# A minibinder interface on a Kiloniella PAS domain-containing protein

A proline on a short helix marks the site considered here, on a PAS domain-containing protein from Kiloniella. Leucines and an isoleucine form a hydrophobic patch beside it, bordered by charged and polar side chains. All structures and binding outcomes below come from computer prediction, and none has been measured experimentally.

Target sequence: MFELKHPRNKIYDERFLDKCDPKITAFYHEYCVRKLGRTMPGRKDFDPLDLKRFLSGIILVEKDRKTGELFYRLVGTEAVEIRKKDPTGKRVKEHFYGDSWEEVEENYRYVCECKSFIYDHTVDGDRIGKFFHEEILFLPLSDDDDFVNIILLYSVKSLNSSE

Starting binder, 68 residues: MSEEERQEMAKRVGKAIKEEYEEIVKTGDKEEKKELERLLAFTKAWFPDMPGLQKLVEELQKELKKLQ

Predicted starting complex, target first:
Amino acid sequence: MFELKHPRNKIYDERFLDKCDPKITAFYHEYCVRKLGRTMPGRKDFDPLDLKRFLSGIILVEKDRKTGELFYRLVGTEAVEIRKKDPTGKRVKEHFYGDSWEEVEENYRYVCECKSFIYDHTVDGDRIGKFFHEEILFLPLSDDDDFVNIILLYSVKSLNSSE
Amino acid sequence: MSEEERQEMAKRVGKAIKEEYEEIVKTGDKEEKKELERLLAFTKAWFPDMPGLQKLVEELQKELKKLQ
């Protein structure tokens, strides 16, 4: 019963696996194997050493349990390069990357309320003059399989099809 | 995961990042230095309530900046 007002370029089911960059598939797999019968894995289910190959594209967003406010806790170096800024430590509402707060807020609200992923395929700029686009996977984490306290984003810069 | 298991993971991570730093000092490998910098930043964000690990990470971040 979640009403999606900004679904453009987003896939909310596993059909994204038919088209996404292999790095997105690999990260999704690491997430899924750690669910262990729950709706969502928690922070404790991930060993940071096992995530080394993904770290440059990871964006860590924390949701404050008391206020519900979203904060960037880490933005990987490749994600910083795409965004041309490093909002680590800042509020998502004030420093988001996207077309509008309404769309960005909807993405986080969906992930937190539905406890489910979003695959977002964003095409930046002039496609004729640019060779790359961004793919982002949003993944909810929870320490109690109910309150989403972490949203883990994995951002990949993918080559546009030039063939 | 129990608090004991969480503490054990933090100790293992701390040992691993220290060993990786010592190897980078010996080799001067610039790509491994960048990878460790990312791992340190992530580790700091991932274990916010582990003061010992936080201090180790901050110390290694400072030491890595001294390396070219």

The binder approaches this proline, target Pro48, with two helices and the loop after the second. Each trial swaps binder residues in the current lead, initially the starting design, and is judged against it. Swaps carry forward only where stated.

## Helix 2 and the hydrophobic patch

Trial 1 makes M1Q/A41M/F42V. Binder Met1 rests on target Lys44, Ala41 grazes target Leu74, and Phe42 lies among target Pro48, Leu51, Leu55, Ile58 and Leu74. The modelled interface deteriorates sharply. Gln1 only brushes Lys44, Met41 reaches target Leu74 and Thr88, and Val42 keeps just Pro48 and Leu74. Valine is probably too small for the patch, although its effect is not isolated.

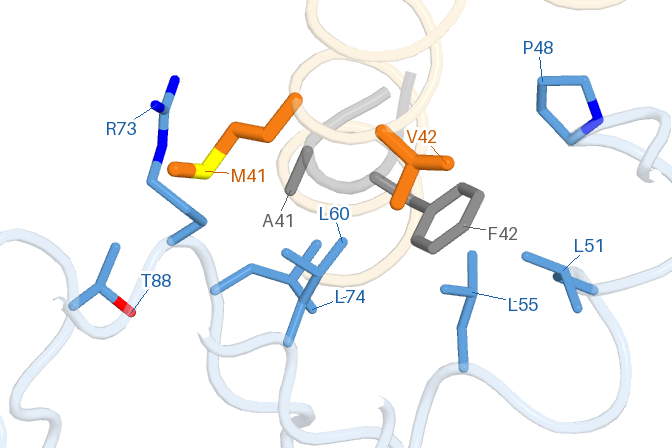
F42V and A41M near target Pro48, Leu55, Leu74 and Thr88, with old side chains gray, new ones orange and target residues blue. Each close-up shows one of several predicted models, with close polar atoms joined by dashes; the text counts only contacts that most of the models share.

In trial 2, M1L/F42R/D49G replaces the same methionine and phenylalanine, along with binder Asp49, which has no stable partner. The combination is computed to be highly unfavorable. No reliable bound arrangement emerges, so new contacts cannot be described. The cost of burying arginine's charge among leucines is a plausible cause.

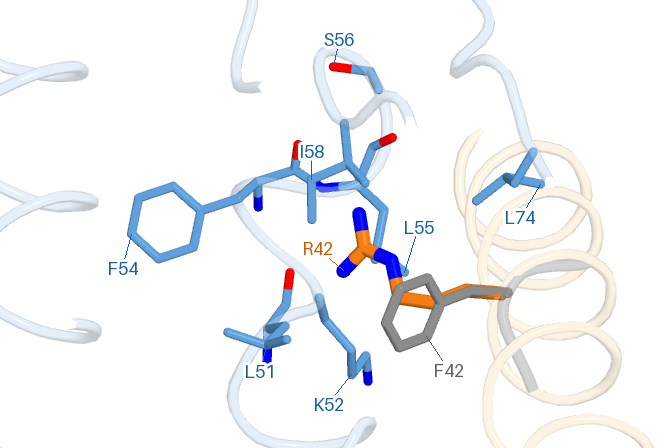
F42R, overlaid on the earlier design's pose, near target Leu51, Leu55, Ile58 and Leu74.

Binder Ala45 lightly touches target Leu60, Arg73 and Leu74, and trial 3 enlarges it with A45Y. This is expected to reduce affinity. Tyrosine meets target Leu60, Glu62, Arg73 and Ile150, but binder Met1, Val13 and Arg38 lose contacts, suggesting that the ring shifts the whole binder.

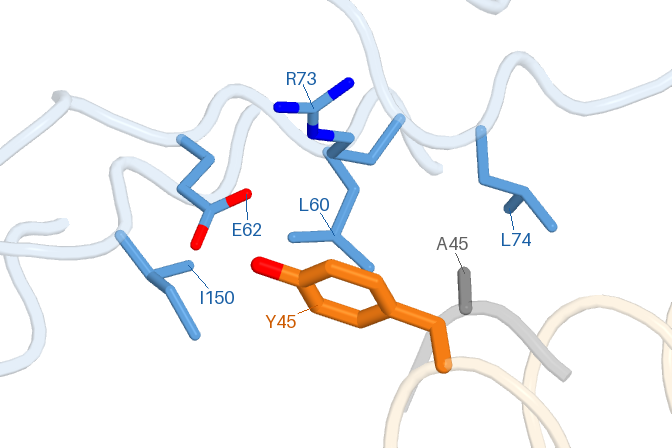
A45Y beside target Leu60, Glu62, Arg73 and Ile150.

Trial 4, T43N, alters a binder threonine that skims target Pro48. The modelled interface deteriorates. Asparagine sits against the proline, while binder Leu39 leaves it and binder Val13 leaves target Leu49. A polar amide may disturb this nonpolar packing.

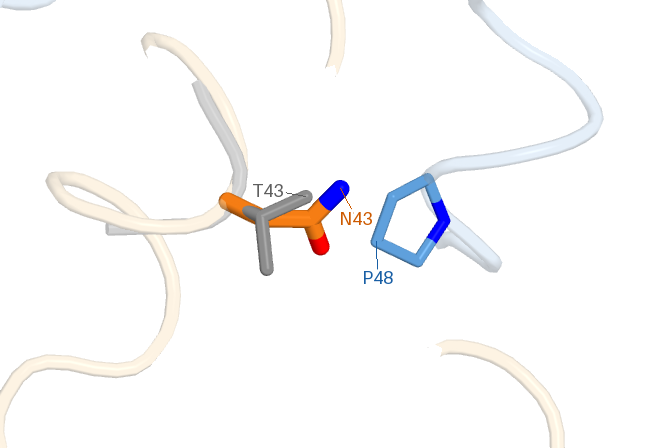
T43N next to target Pro48.

## The polar rim and its neighbors

Trial 5 combines R12E/R38E/P48G. Binder Arg12 forms a salt bridge with target Asp47, Arg38 lies along target Leu55, Ser56 and Thr77, and the binder's own Pro48 rests on target Arg43. The set is computed to be unfavorable. Glu38 touches Ser56 and hydrogen bonds to Thr77, but Glu12 and Gly48 find no lasting partners. Placing an acid where arginine paired with Asp47 likely contributes.

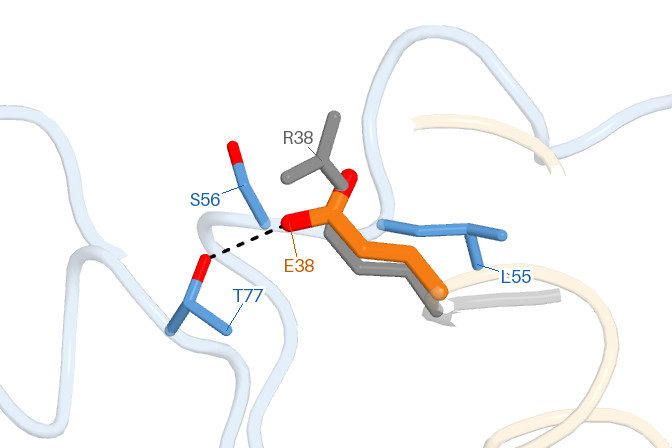
R38E with target Leu55, Ser56 and Thr77.

The same swap at position 38 appears in trial 6, V13N/R38E/W46I. Binder Val13 touches target Pro48 and Leu49, while Trp46 hydrogen bonds with target Arg43 and spreads over target Phe46, Pro48, Leu60, Leu141 and Ile150. The modelled interface improves, and this variant becomes the current lead.

Asn13 keeps valine's contacts and adds a hydrogen bond to target Asp47. Glu38 bonds to both side chain and backbone of target Thr77. Ile46 touches only Arg43 and Leu60, but binder Phe42 now reaches Leu60 and binder Thr43 settles on target Pro48. Removing the bulky indole may let helix 2 seat better, though no single swap can take the credit.

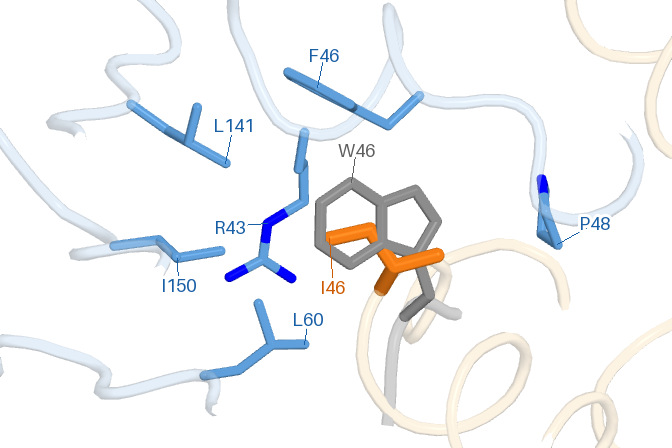
W46I among target Arg43, Phe46, Pro48, Leu60, Leu141 and Ile150.

Trial 7 applies L39F where the binder's leucine meets target Pro48, Leu49, Lys52 and Leu55. Affinity is expected to fall. Phenylalanine finds the same partners, and binder Glu38 loses target Ser56, so the ring seems to add bulk without covering anything new.

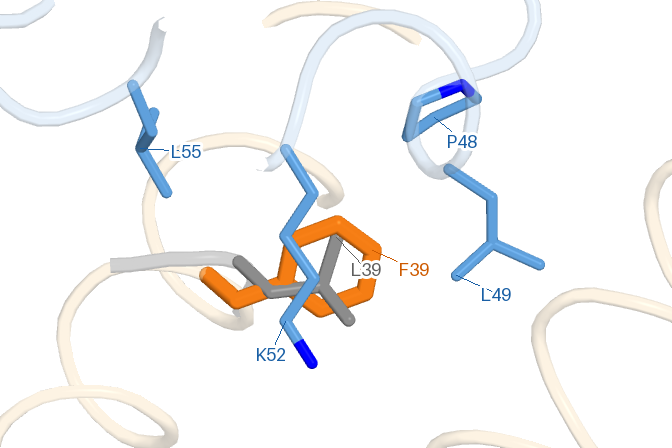
L39F against target Pro48, Leu49, Lys52 and Leu55.

With M1E, trial 8 replaces the binder's terminal methionine, which lies on target Lys44. Predicted affinity is essentially unchanged. Glu1 makes no persistent contact despite its complementary charge, perhaps because the chain end is too mobile to hold a salt bridge.

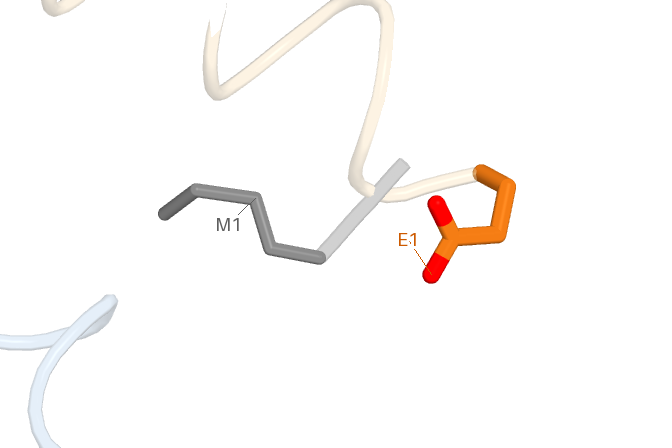
M1E, with the old binder overlaid on the new pose and no target residue near enough to draw.

## Helix 2 and the following loop

Trial 9 introduces A45E/P48E/D49W. Binder Ala45 grazes target Arg43, Leu60, Arg73 and Leu74, binder Pro48 rests on Arg43, and binder Asp49 brushes target Lys44. Together the swaps are expected to reduce affinity greatly. Yet Glu45 forms a salt bridge with Arg73, Glu48 forms another with Arg43, and Trp49 covers Arg43 and Lys44. Binder Arg12 and Asn13 both leave target Leu49, so these local gains may come at the expense of helix 1.

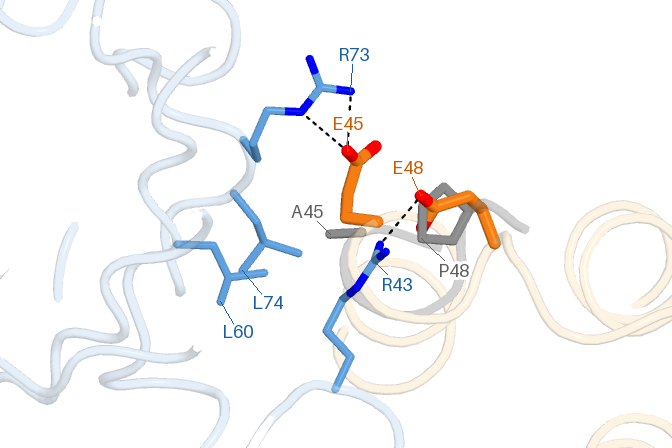
A45E and P48E near target Arg43, Leu60, Arg73 and Leu74.

In trial 10, F42W enlarges the binder ring that spans target Pro48, Leu51, Leu55, Ile58, Leu60 and Leu74. The modelled interface deteriorates severely. Tryptophan misses Leu51, binder Asn13 and Thr43 lose target Pro48, and binder Ile46 exchanges Leu60 for that proline. The indole is probably too large to fit without displacing its neighbors.

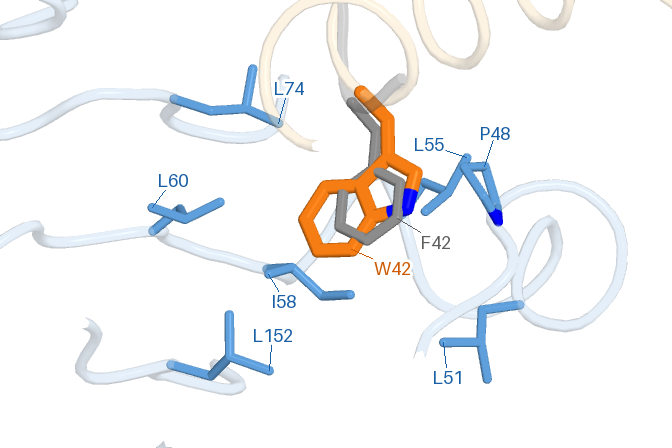
F42W amid target Pro48, Leu51, Leu55, Ile58, Leu60 and Leu74.

Binder Phe47, in the loop, also touches target Pro48, and trial 11 makes F47M. The swap is computed to be favorable and joins the current lead. Methionine keeps the proline contact, and binder Ile46 moves from target Leu60 to that proline. Binder Arg6 gains a hydrogen bond to the backbone of target Lys44, and binder Met9 reaches target Phe46. A flexible side chain may let these neighbors settle more easily than a rigid ring does.

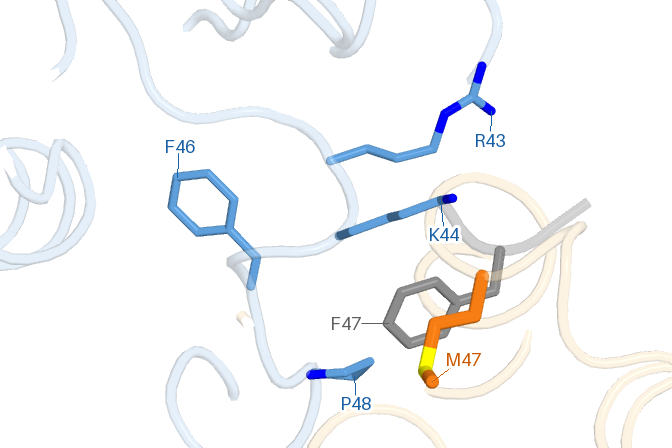
F47M beside target Arg43, Lys44, Phe46 and Pro48.

Trial 12 makes A16H/E38Y/T43L. Binder Ala16 touches target Leu49, Glu38 lies on target Leu55 and Ser56 while bonding to Thr77, and Thr43 touches target Pro48. A large loss of affinity is predicted. His16 adds a hydrogen bond to target Lys52 and Leu43 keeps the proline, but Tyr38 meets only target Leu55 and Gly76. Binder Leu39 loses target Pro48 and Lys52, which suggests crowding by the larger residues without singling one out.

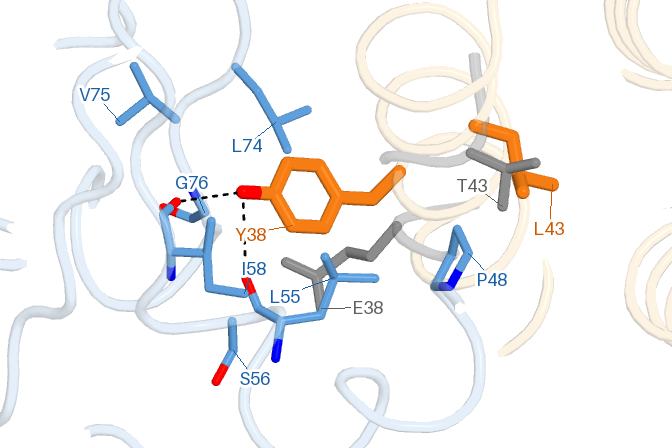
E38Y and T43L near target Pro48, Leu55, Ser56 and Gly76.

## Helix 1 and the charged edge

Trial 13, N13M, replaces the binder asparagine that bonds to target Asp47 and touches target Pro48 and Leu49. It is computed to be unfavorable. Methionine keeps the packing but lacks the hydrogen bond, and binder Ile46 loses the proline. Its greater length may matter as much as the missing bond.

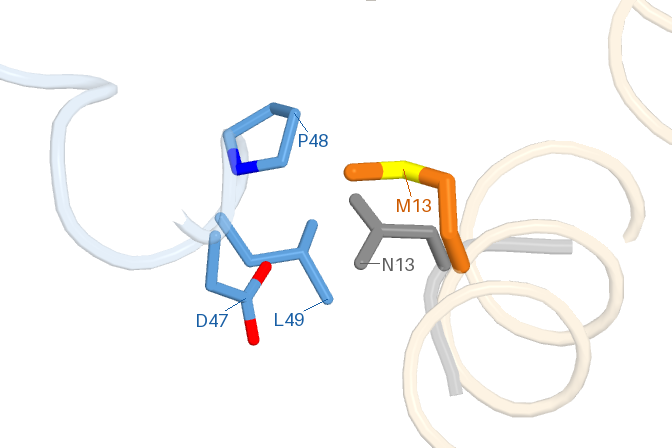
N13M with target Asp47, Pro48 and Leu49.

Binder Arg6 lies against target Lys44 and bonds to its backbone. With R6Y, in trial 14, the modelled interface improves, and the current lead takes on the swap. Tyrosine stays against Lys44 and hydrogen bonds to target Arg43. Binder Asp49 gains a salt bridge with Lys44, and the backbone of binder Ala45 bonds to target Arg73, although Met9, Arg12 and Glu38 of the binder give up contacts. A neutral ring plausibly suits this basic edge better than another positive charge.

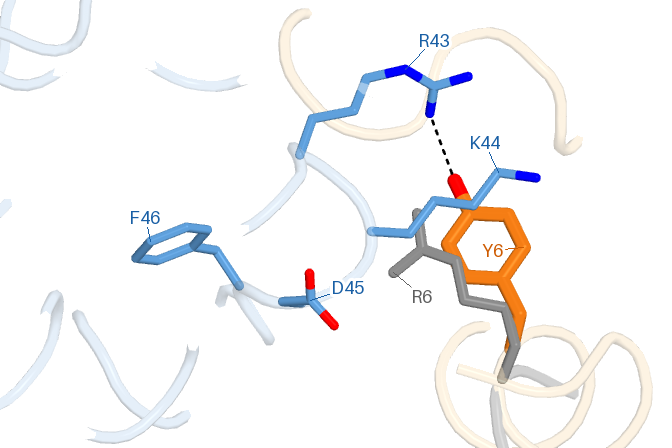
R6Y alongside target Arg43, Lys44, Asp45 and Phe46.

## The patch and its margins

Trial 15 repeats F42W in the current lead, where binder Phe42 still spans the hydrophobic patch. The swap is expected to reduce affinity. Tryptophan retains all of phenylalanine's partners and adds target Leu152, but binder Ala45 loses its bond to target Arg73 and binder Ile46 loses target Leu60. Again, the larger ring appears to unseat its neighbors.

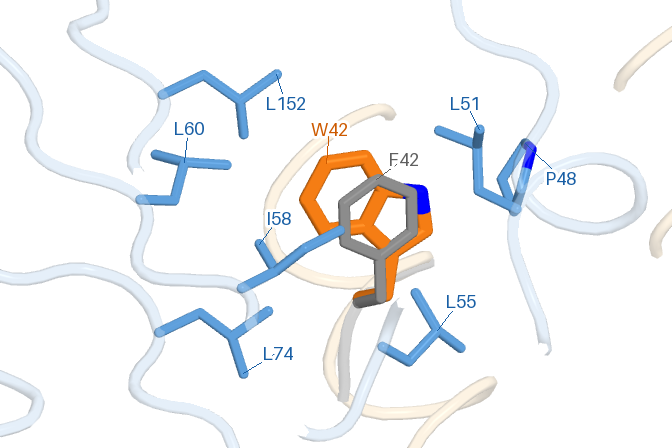
F42W with target Pro48, Leu51, Leu60, Leu74 and Leu152.

In trial 16, E38Q neutralizes the binder glutamate that lies along target Leu55 and Ser56 and bonds to target Thr77. The modelled interface holds level. Glutamine packs similarly and bonds to the Ser56 backbone instead, implying that the negative charge is dispensable.

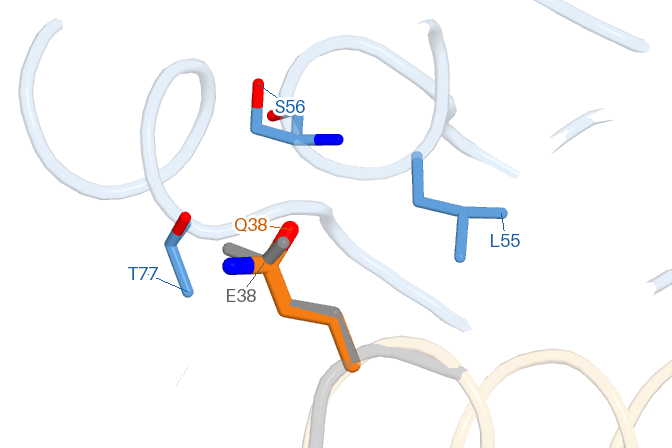
E38Q beside target Leu55, Ser56 and Thr77.

Trial 17 combines E8K/N13V/M50Q. Binder Glu8 and Met50 have no stable target partners, whereas Asn13 bonds to target Asp47 and touches target Pro48 and Leu49. The set is computed to be neutral. Lys8 and Gln50 remain unengaged, Val13 keeps the packing without the bond, and binder Leu39 gains Leu49. Compactness at position 13 may therefore matter more than hydrogen bonding, though the accompanying swaps leave this uncertain.

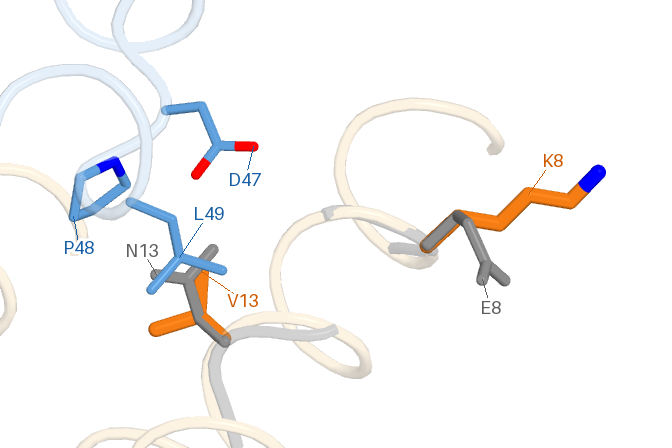
N13V and E8K, shown with target Asp47, Pro48 and Leu49.

Trial 18, E38K, reverses the charge of the binder glutamate bonded to target Thr77. Little change in affinity is expected. Lysine keeps target Leu55 and Ser56 and lets go of Thr77, suggesting that this margin accepts a long, flexible side chain of either charge.

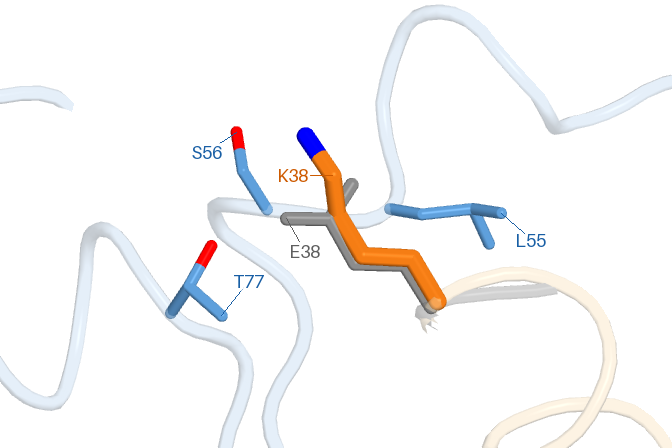
E38K near target Leu55, Ser56 and Thr77.

## The interface as a whole

The best design is the variant from trial 14, which carries R6Y/V13N/R38E/W46I/F47M. Its modelled interface is predicted with confidence and is far better than that of the starting design.

Final binder sequence: MSEEEYQEMAKRNGKAIKEEYEEIVKTGDKEEKKELEELLAFTKAIMPDMPGLQKLVEELQKELKKLQ

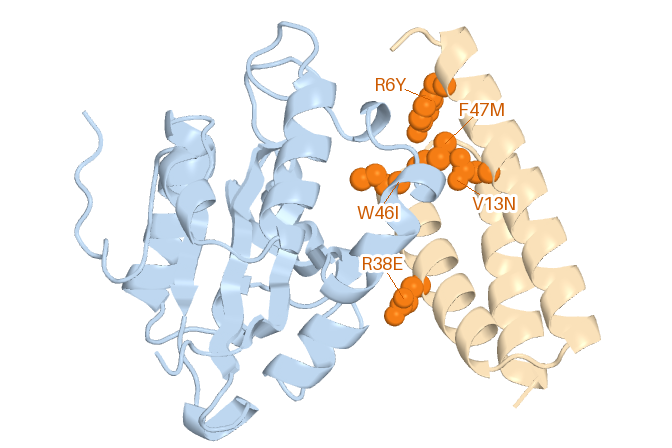
The final complex, with the target pale blue, the binder pale orange and side chains that differ from the start as orange spheres.

The predictions favor a closely fitted hydrophobic core around target Pro48. Binder position 42 is best served by phenylalanine: tryptophan is unfavorable in both backgrounds, as are the combinations containing valine or arginine. Around it, the preferred binder residues are modest in size or flexible, namely Leu39, Thr43, Ala45 and Met47, together with Ile46, which is tested only in combination.

At the rim, the predictions favor binder Tyr6 over arginine beside target Arg43 and Lys44, and a compact asparagine or valine at binder position 13. The best model also pairs binder Arg12 with target Asp47, binder Glu20 with target Lys52, and binder Asp49 with target Arg43 and Lys44, though none of these salt bridges is tested alone. Binder position 38 accepts glutamate, glutamine or lysine. The main thing to avoid is extra bulk on the contact face of helix 2, where larger side chains repeatedly cost modelled contacts elsewhere.